Client: This site on a DUF2294 domain-containing protein from Bacillales mixes acidic side chains, which are costly to strip of water, with exposed hydrophobic ones. How can an antibody Fv accommodate both?

The target: MKQVKINLPNLTDFEASQCTDTTRAASSGGMSIVNSVNGKRLTLNAIILDSLSHPDSIQIAYTEGVIAIAKNLGDKHTDYKLSKSGKMSVIYNTALVKEIVERYELDYSERTSLTFPVLETDENDGEVIVFIQMKSRVPEVENE

The starting Fv: VH: QVQLQESGAELVRPGASVKLSCKASGYSITDFYMNWVKQRPGQGLEWIGNIDAKDGTINYNQKFKDKATLTVDKSSNTAYIQLSSPTSEDSAVYYCTRSGMMGFYWGQGTTLTVSA VL: DIQLTQSPALMSASPGEKVTMTCSASSSVSYVYWYQQKPRSSPKPWIYLSNILHSGVPARFSGSGSGTSYSLTISSMEAEDAATYYCQQQDSNPVTFGGGTKLELK

The two are predicted to dock like this:
């Protein structure tokens, strides 16, 4: 996997964890993608929803290794309605899940759910965009 | 909304040090790198360097390492570039820009003219 | 340093024509960014992360590419699209820009 080096503020704070602990217990969360026989859905956690000011719907855009999520990404984007589920919101959509799973080659052989962290947020013209990291990065050891 | 307000046009003599400013509003300059970019008349864009206002880290383009000095004042949310010993080669528009996942957000630019 | 080479440096298109310009990197980058600049104006963010349009950018614009080869396409030229377009990488310092493609209305 090609390592993404982006010249953003606080990217040095986004170092991949050197953790030997279980990431399965990680509650930092972000976006979960459930791909099970009993249902297919996207779940957005409270951090994402707070960043977007609790919208009724979102739009989604894809690039290599990253998904962009916002209230508005442009007229040619699908509006996905959010259903509330406690502190989270959910999109029940089989076609959307399949599209993401295929695009990012996600592996559900040992799990029905994968969780992807918020990489960063940005803003243009008052519109907040949340960026989700879809590819794990190997920690880079810097020679400084 | 994010805005970068740059200082006004400058006319300087060769050798007279000059300092340009860029005041950010709509966000804290500690949250994103602030960059400076040079554009000579009718020419392309050259990255001078950036500064992380959070910890003072500066990355210079080696071409400008001995020409430019980047600083910030967190309390005024303002970034600065100082150009030492200006020559006619330094006559250009200087942009401050904020880095981001969506690329650079640009100030309006400051025209620097270095005249004999 | 990662050098970006834009081609062509200058081109013309009539209204309705498809326009494609390229940005080649001297080594692989994860993304490129595109800016539109008109005379006496600062560059405007146009396309980010190689293929995502900034808000307000007309849908006739698209970006594509990966690795060392990237492009910006206008599906149908309009008079307002006449401008200089710059590509940029920010994968590695120094941040670099392409030399620009000046697009003129024929």
């Amino acid at each position: 996997m090609k390592q993404v080096k982006i010249n953003l503020p606080n990217l040095t704070d986004f170092e991949a964890s050197q953790c030997t602990d279980t990431t399965r217990a990680a509650s930092s969360g972000g976006m979960s993608i459930v791909n099970s026989v009993n249902g297919k859905r996207l779940t957005l956690n409270a951090i994402i929803l707070d960043s977007l000011s609790h919208p009724d719907s979102i739009q989604i855009a894809y690039t290599e290794g990253v998904i962009a999520i916002a209230k508005n990404l442009g007229d040619k984007h699908t509006d996905y309605k959010l259903s509330k589920s406690g502190k989270m919101s959910v999109i029940y959509n089989t076609a959307l899940v399949k599209e993401i799973v295929e695009r990012y080659e996600l592996d559900y052989s040992e799990r029905t759910s994968l969780t992807f962290p918020v990489l960063e947020t940005d803003e243009n013209d008052g519109e907040v965009i949340v960026f989700i990291q879809m590819k794990s990065r190997v920690p880079e050891v810097e020679n400084e | 909304q994010v805005q970068l307000q740059e200082s006004g046009a400058e006319l300087v003599r060769p050798g007279a040090s000059v300092k340009l400013s860029c005041k950010a509003s709509g966000y804290s300059i500690t949250d994103f790198y602030m960059n400076w970019v040079k554009q000579r008349p009718g020419q392309g864009l050259e990255w001078i360097g950036n500064i992380d206002a959070k910890d003072g880290t500066i990355n210079y383009n080696q071409k400008f390492k001995d020409k430019a000095t980047l600083t910030v004042d967190k309390s005024s949310n303002t970034a600065y570039i100082q150009l030492s010993s200006p020559t006619s080669e330094d006559s250009a528009v200087y942009y401050c820009t904020r880095s981001g996942m969506m690329g650079f957000y640009w100030g309006q630019g400051t025209t620097l003219t270095v005249s004999a | 340093d990662i050098q970006l080479t834009q081609s062509p440096a200058l081109m013309s298109a009539s209204p309705g024509e498809k326009v494609t310009m390229t940005c080649s990197a001297s080594s692989s980058v994860s993304y490129v960014y595109w800016y539109q600049q008109k005379p006496r104006s600062s560059p405007k963010p146009w396309i980010y992360l190689s293929n995502i349009l900034h808000s307000g950018v007309p849908a006739r614009f698209s970006g594509s590419g990966s690795g060392t080869s990237y492009s910006l396409t206008i599906s149908s030229m309009e008079a307002e699209d006449a401008a200089t377009y710059y590509c940029q990488q920010q994968d590695s310092n120094p941040v670099t820009f392409g030399g620009g493609t000046k697009l003129e209305l024929k």

Consultant: All structures and binding effects here are computed, not measured, and numbering is sequential along each chain. Initially, heavy-chain Met101 and Met102 and light-chain Tyr48 and Leu49 surround target Phe131, while heavy-chain Arg98 forms a salt bridge with target Asp122.

Client: Does heavy-chain D55R + light-chain S55R hold the target more firmly than the starting design?

Consultant: No, less firmly, by prediction. Heavy-chain position 55 makes no steady contact either way. Light-chain Ser55 grazes target Asn124, while arginine rests against Asp125 without a salt bridge. The pose shifts, costing hydrogen bonds to target Asp122 and Glu64, which may outweigh that contact. Neither replacement stays.

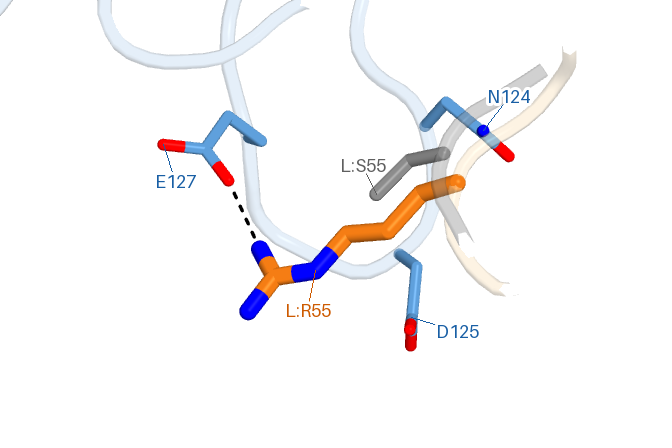
Light-chain S55R near target Asn124, Asp125 and Glu127, with the old side chain gray, the new one orange and the target blue. In every panel, a dashed line is a polar contact in that particular model; the discussion ignores those that don't recur across predictions.

Client: Does heavy-chain F32R + M102L gain or lose affinity?

Consultant: It gains predicted affinity, and both replacements carry forward. Phe32 only brushes target Glu120 and Asp122; arginine forms salt bridges with both and hydrogen-bonds to the Thr121 backbone. Leu102 keeps methionine's packing against target Asp122 and Phe131 but loses its other contacts. Charge pairing is a plausible explanation, though neither edit is isolated.

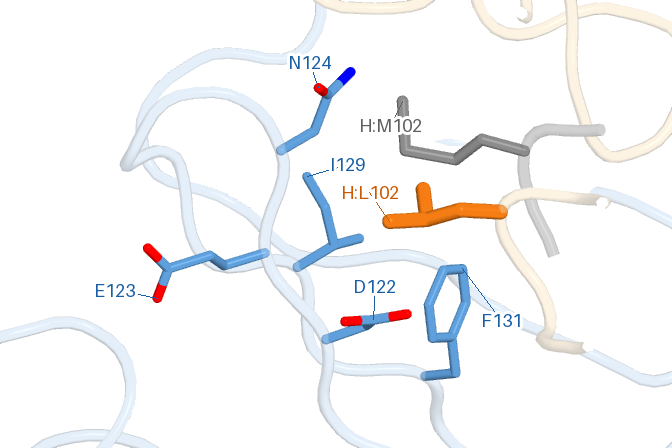
Heavy-chain M102L near target Asp122, Asn124, Ile129 and Phe131.

Client: How does heavy-chain R98Y + light-chain S30A + I52N compare with the best design so far?

Consultant: It falls far short in the prediction and is dropped. No reliable pose emerges, so I can only consider the old contacts. Tyrosine cannot reproduce Arg98's salt bridge to target Asp122, and asparagine puts a polar group where Ile52 meets target Ala61. Ser30 hardly reaches target Glu64.

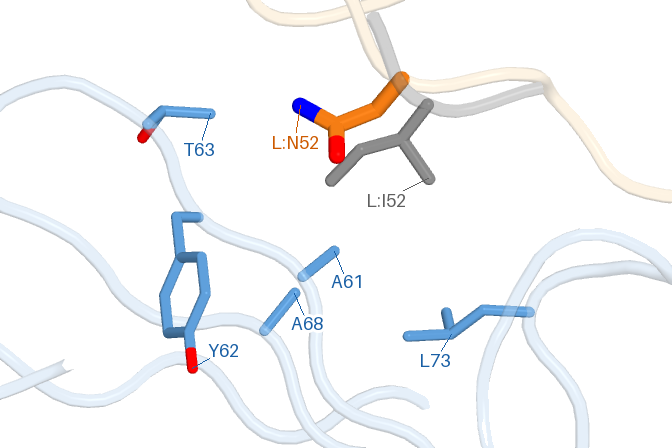
Light-chain I52N near target Ala61, Tyr62 and Thr63.

Client: Does heavy-chain G100A + L102R + light-chain S30Q make the binder stickier?

Consultant: No, it is modelled as less sticky, and is set aside. Positions 100 and 30 make only glancing contacts before and after. Arg102 keeps leucine's partners, reaches target Ile129 and adds a salt bridge to Asp122, but the pose moves and contacts with target Val66 and Glu64 go. A charge beside target Phe131 may be costly.

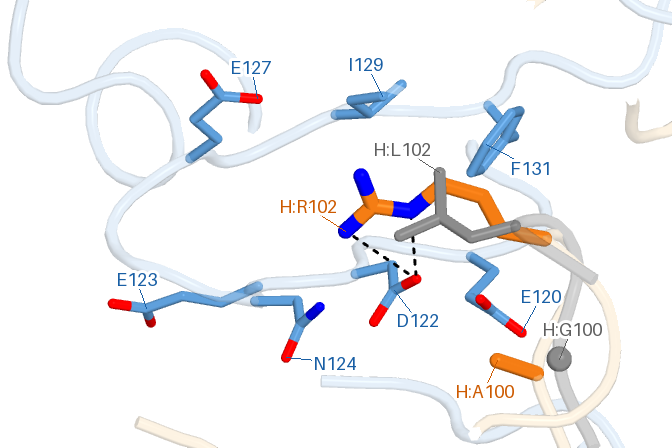
Heavy-chain L102R + G100A near target Glu120, Asp122, Ile129 and Phe131.

Client: Is the target held more firmly with heavy-chain Y33W + M101L?

Consultant: Yes, more firmly in the prediction, so both stay. Tyr33 lies against target Pro9 and Asn10; the larger tryptophan meets Lys5 and Asn7 and hydrogen-bonds to the Leu8 backbone. Leu101 loses target Val66 but keeps methionine's contacts with Leu119, Glu120 and Phe131. Leucine is less flexible and may cost less to immobilize, though either edit could be responsible.

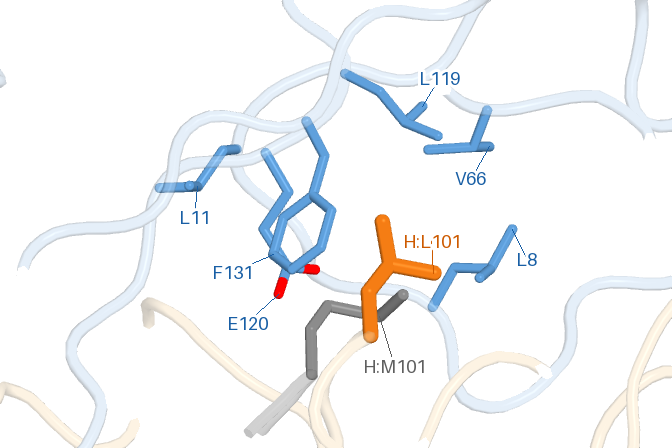
Heavy-chain M101L near target Val66, Leu119, Glu120 and Phe131.

Client: What happens to affinity with heavy-chain N50T + R98Y + light-chain V95S?

Consultant: Predicted affinity drops sharply, with no dependable pose, and the step is discarded. Asn50 hydrogen-bonds to target Asn7 and Val95 packs against it, so smaller replacements could leave it unsupported. R98Y again removes a charge partner for target Asp122, making it a suspect, but never a lone one.

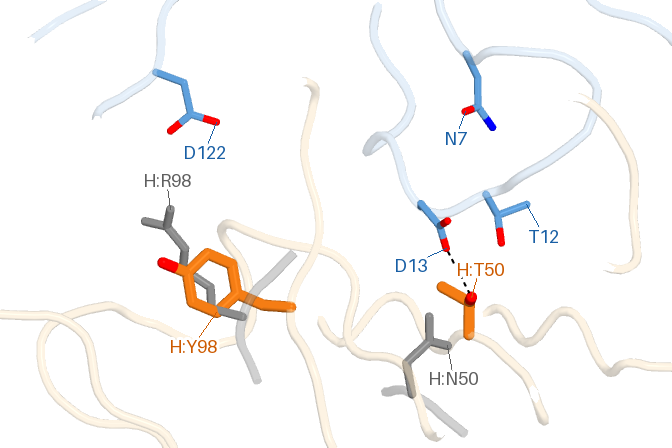
Heavy-chain N50T + R98Y near target Asn7 and Asp122.

Client: Where does heavy-chain D55R + light-chain N51H + S55R stand against the best design so far?

Consultant: It is predicted to outperform it, and all three carry forward. Heavy-chain position 55 trades a salt bridge with target Lys5 for one with Asp13. His51 preserves asparagine's hydrogen bond to the target Tyr62 backbone. Light-chain Arg55 keeps serine's packing on target Asn124 and Asp125, adds hydrogen bonds to both and pairs with Glu127.

The same arginines form no salt bridges in the first step, where the prediction worsens. Their value may depend on the intervening replacements or on His51.

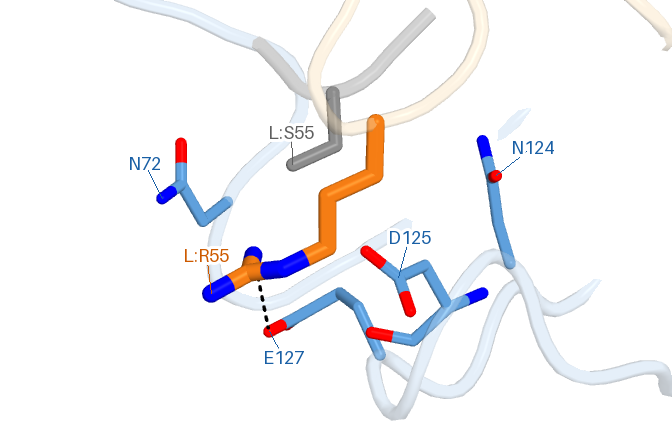
Light-chain S55R near target Asn124, Asp125 and Glu127.

Client: Is the binder stickier with heavy-chain T57I + light-chain S30L?

Consultant: No, about equally sticky as modelled, so neither is kept. Position 57 has no steady contact either way. Leu30 packs against target Ile6 and Glu64, which serine only skims, but light-chain Ala59 loses its hydrogen bond to target Lys76. The changes may offset each other.

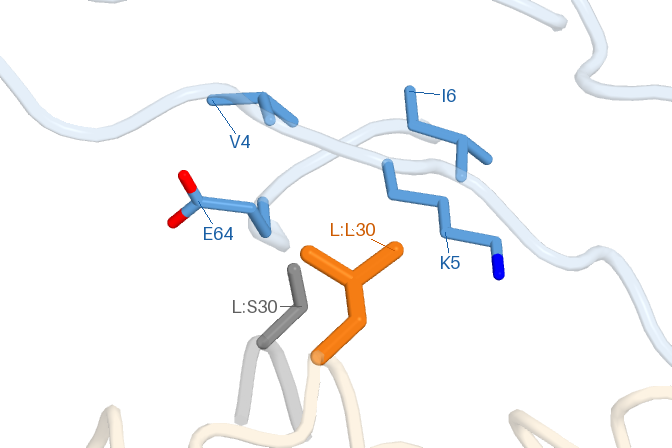
Light-chain S30L near target Ile6 and Glu64.

Client: Does light-chain V29I + L49F tighten the hold?

Consultant: No, the predicted hold is far weaker, and both are dropped. Val29 scarcely meets target Glu64, while Leu49 fits against target Thr63 and Phe131. A rigid ring may not suit that space, but without a credible pose this remains a guess.

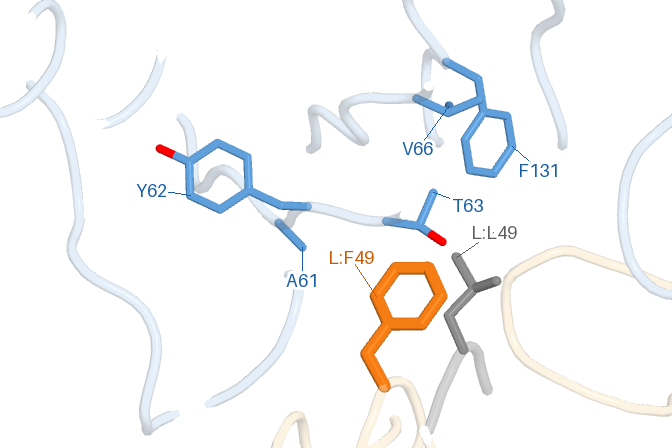
Light-chain L49F near target Thr63, Val66 and Phe131.

Client: Is affinity gained or lost with light-chain Y31D + R55Y?

Consultant: Much is lost in the prediction, so neither stays. Tyr31 packs against target Thr63 and Glu64 and hydrogen-bonds to Thr63 and the Gly65 and Val66 backbone. Aspartate retains only the Thr63 packing and brings negative charge near Glu64. Tyr55 keeps arginine's packing but neither its hydrogen bonds nor its salt bridge to target Glu127.

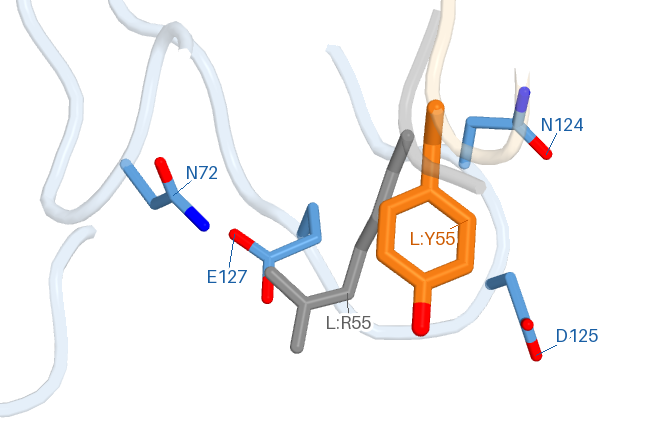
Light-chain R55Y near target Asn124, Asp125 and Glu127.

Client: How does heavy-chain R55Q + light-chain L49M measure up?

Consultant: Its computed affinity falls far short of the best design so far, and it is discarded. Neutral glutamine loses the salt bridge to target Asp13. Met49 keeps leucine's partners and adds target Val66, but the pose shifts and light-chain Tyr31 loses its hydrogen bonds to the target backbone. Both changes at position 49 accompany large losses, suggesting that leucine's shape matters, though neither comes alone.

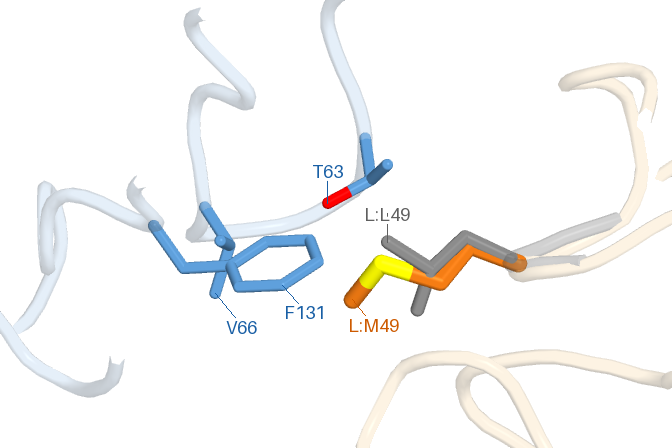
Light-chain L49M near target Thr63, Val66 and Phe131, with the old binder laid onto the new pose.

Client: Does heavy-chain T30K + light-chain S28F + D91Q add stickiness?

Consultant: No, it is predicted to be far less sticky, and none is kept. Positions 30 and 28 have no steady target contact before or after. Asp91 grazes target Asn7, whereas glutamine packs against Pro9. The pose moves and light-chain Tyr31 loses its bond to target Val66, but these contacts hardly explain so large a drop.

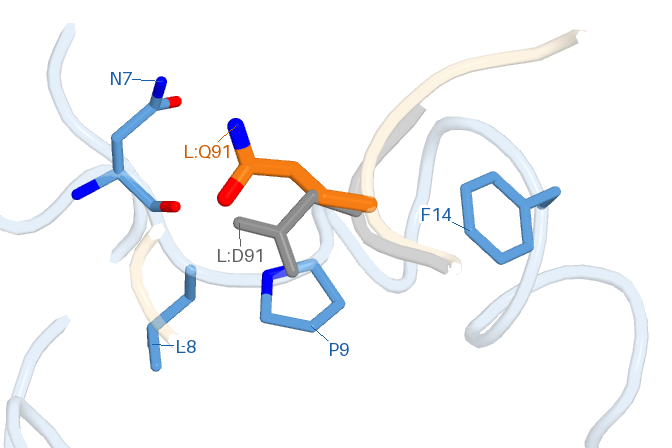
Light-chain D91Q near target Asn7 and Pro9, with the old binder laid onto the new pose.

Client: Is binding firmer with heavy-chain R98K + light-chain R55L?

Consultant: No, about as firm by prediction, so the best design so far stands. Lysine preserves the salt bridge to target Asp122, suggesting that positive charge is what counts there. Leu55 gives up arginine's polar bonds and packs against target Asn72 and Glu127. Heavy-chain Arg32 loses its bridge to Asp122, while new packing elsewhere may compensate. Light-chain Arg55 therefore looks replaceable in this combination.

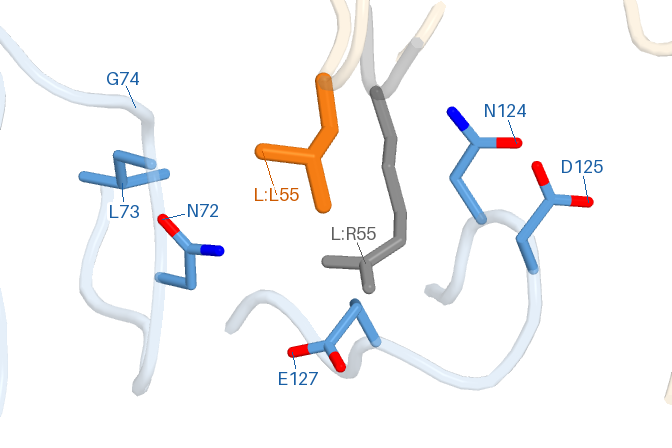
Light-chain R55L near target Asn72, Asn124 and Glu127.

Client: Does light-chain S28A + Y31K + H51R raise or lower affinity?

Consultant: It lowers predicted affinity greatly and is dropped. Position 28 still makes no steady contact. Lys31 loses tyrosine's hydrogen bonds and only brushes target Thr63, while Arg51 loses histidine's bond to the target Tyr62 backbone. Flexible, charged side chains seem poor substitutes for these rings.

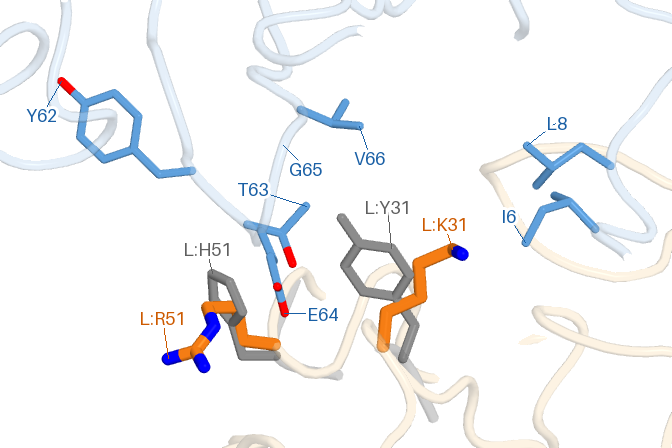
Light-chain Y31K + H51R near target Tyr62, Thr63, Gly65 and Val66.

Client: Which design is best overall, and what does this target want?

Consultant: The best carries heavy-chain F32R + Y33W + D55R + M101L + M102L and light-chain N51H + S55R. It is predicted to bind far better than the start, with a confidently modelled interface.

Its sequence: VH: QVQLQESGAELVRPGASVKLSCKASGYSITDRWMNWVKQRPGQGLEWIGNIDAKRGTINYNQKFKDKATLTVDKSSNTAYIQLSSPTSEDSAVYYCTRSGLLGFYWGQGTTLTVSA VL: DIQLTQSPALMSASPGEKVTMTCSASSSVSYVYWYQQKPRSSPKPWIYLSHILHRGVPARFSGSGSGTSYSLTISSMEAEDAATYYCQQQDSNPVTFGGGTKLELK

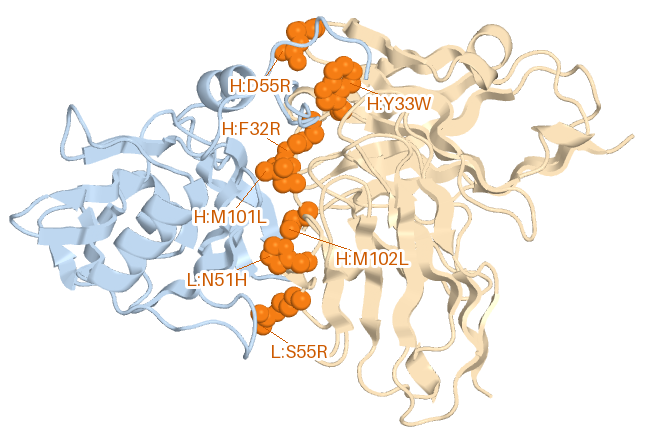
The final complex, with the target pale blue, the binder pale orange and side chains that differ from the start as orange spheres.

The predictions favor a hydrophobic center around target Phe131, built from heavy-chain Leu101 and Leu102 and light-chain Tyr48 and Leu49. They favor positive charge where it reaches an acid: heavy-chain Arg32 at target Glu120 and Asp122, arginine or lysine at heavy-chain 98 for Asp122, and heavy-chain Arg55 at Asp13. Light-chain 55 can carry arginine or, alongside R98K, leucine. The target backbone from Tyr62 to Val66 suits hydrogen bonds from light-chain Tyr31 and His51.

They disfavor variants with tyrosine at heavy-chain 98, arginine at heavy-chain 102, charge at light-chain 31 or 51, or phenylalanine or methionine at light-chain 49. Since every step combines replacements, each of these preferences is an inference.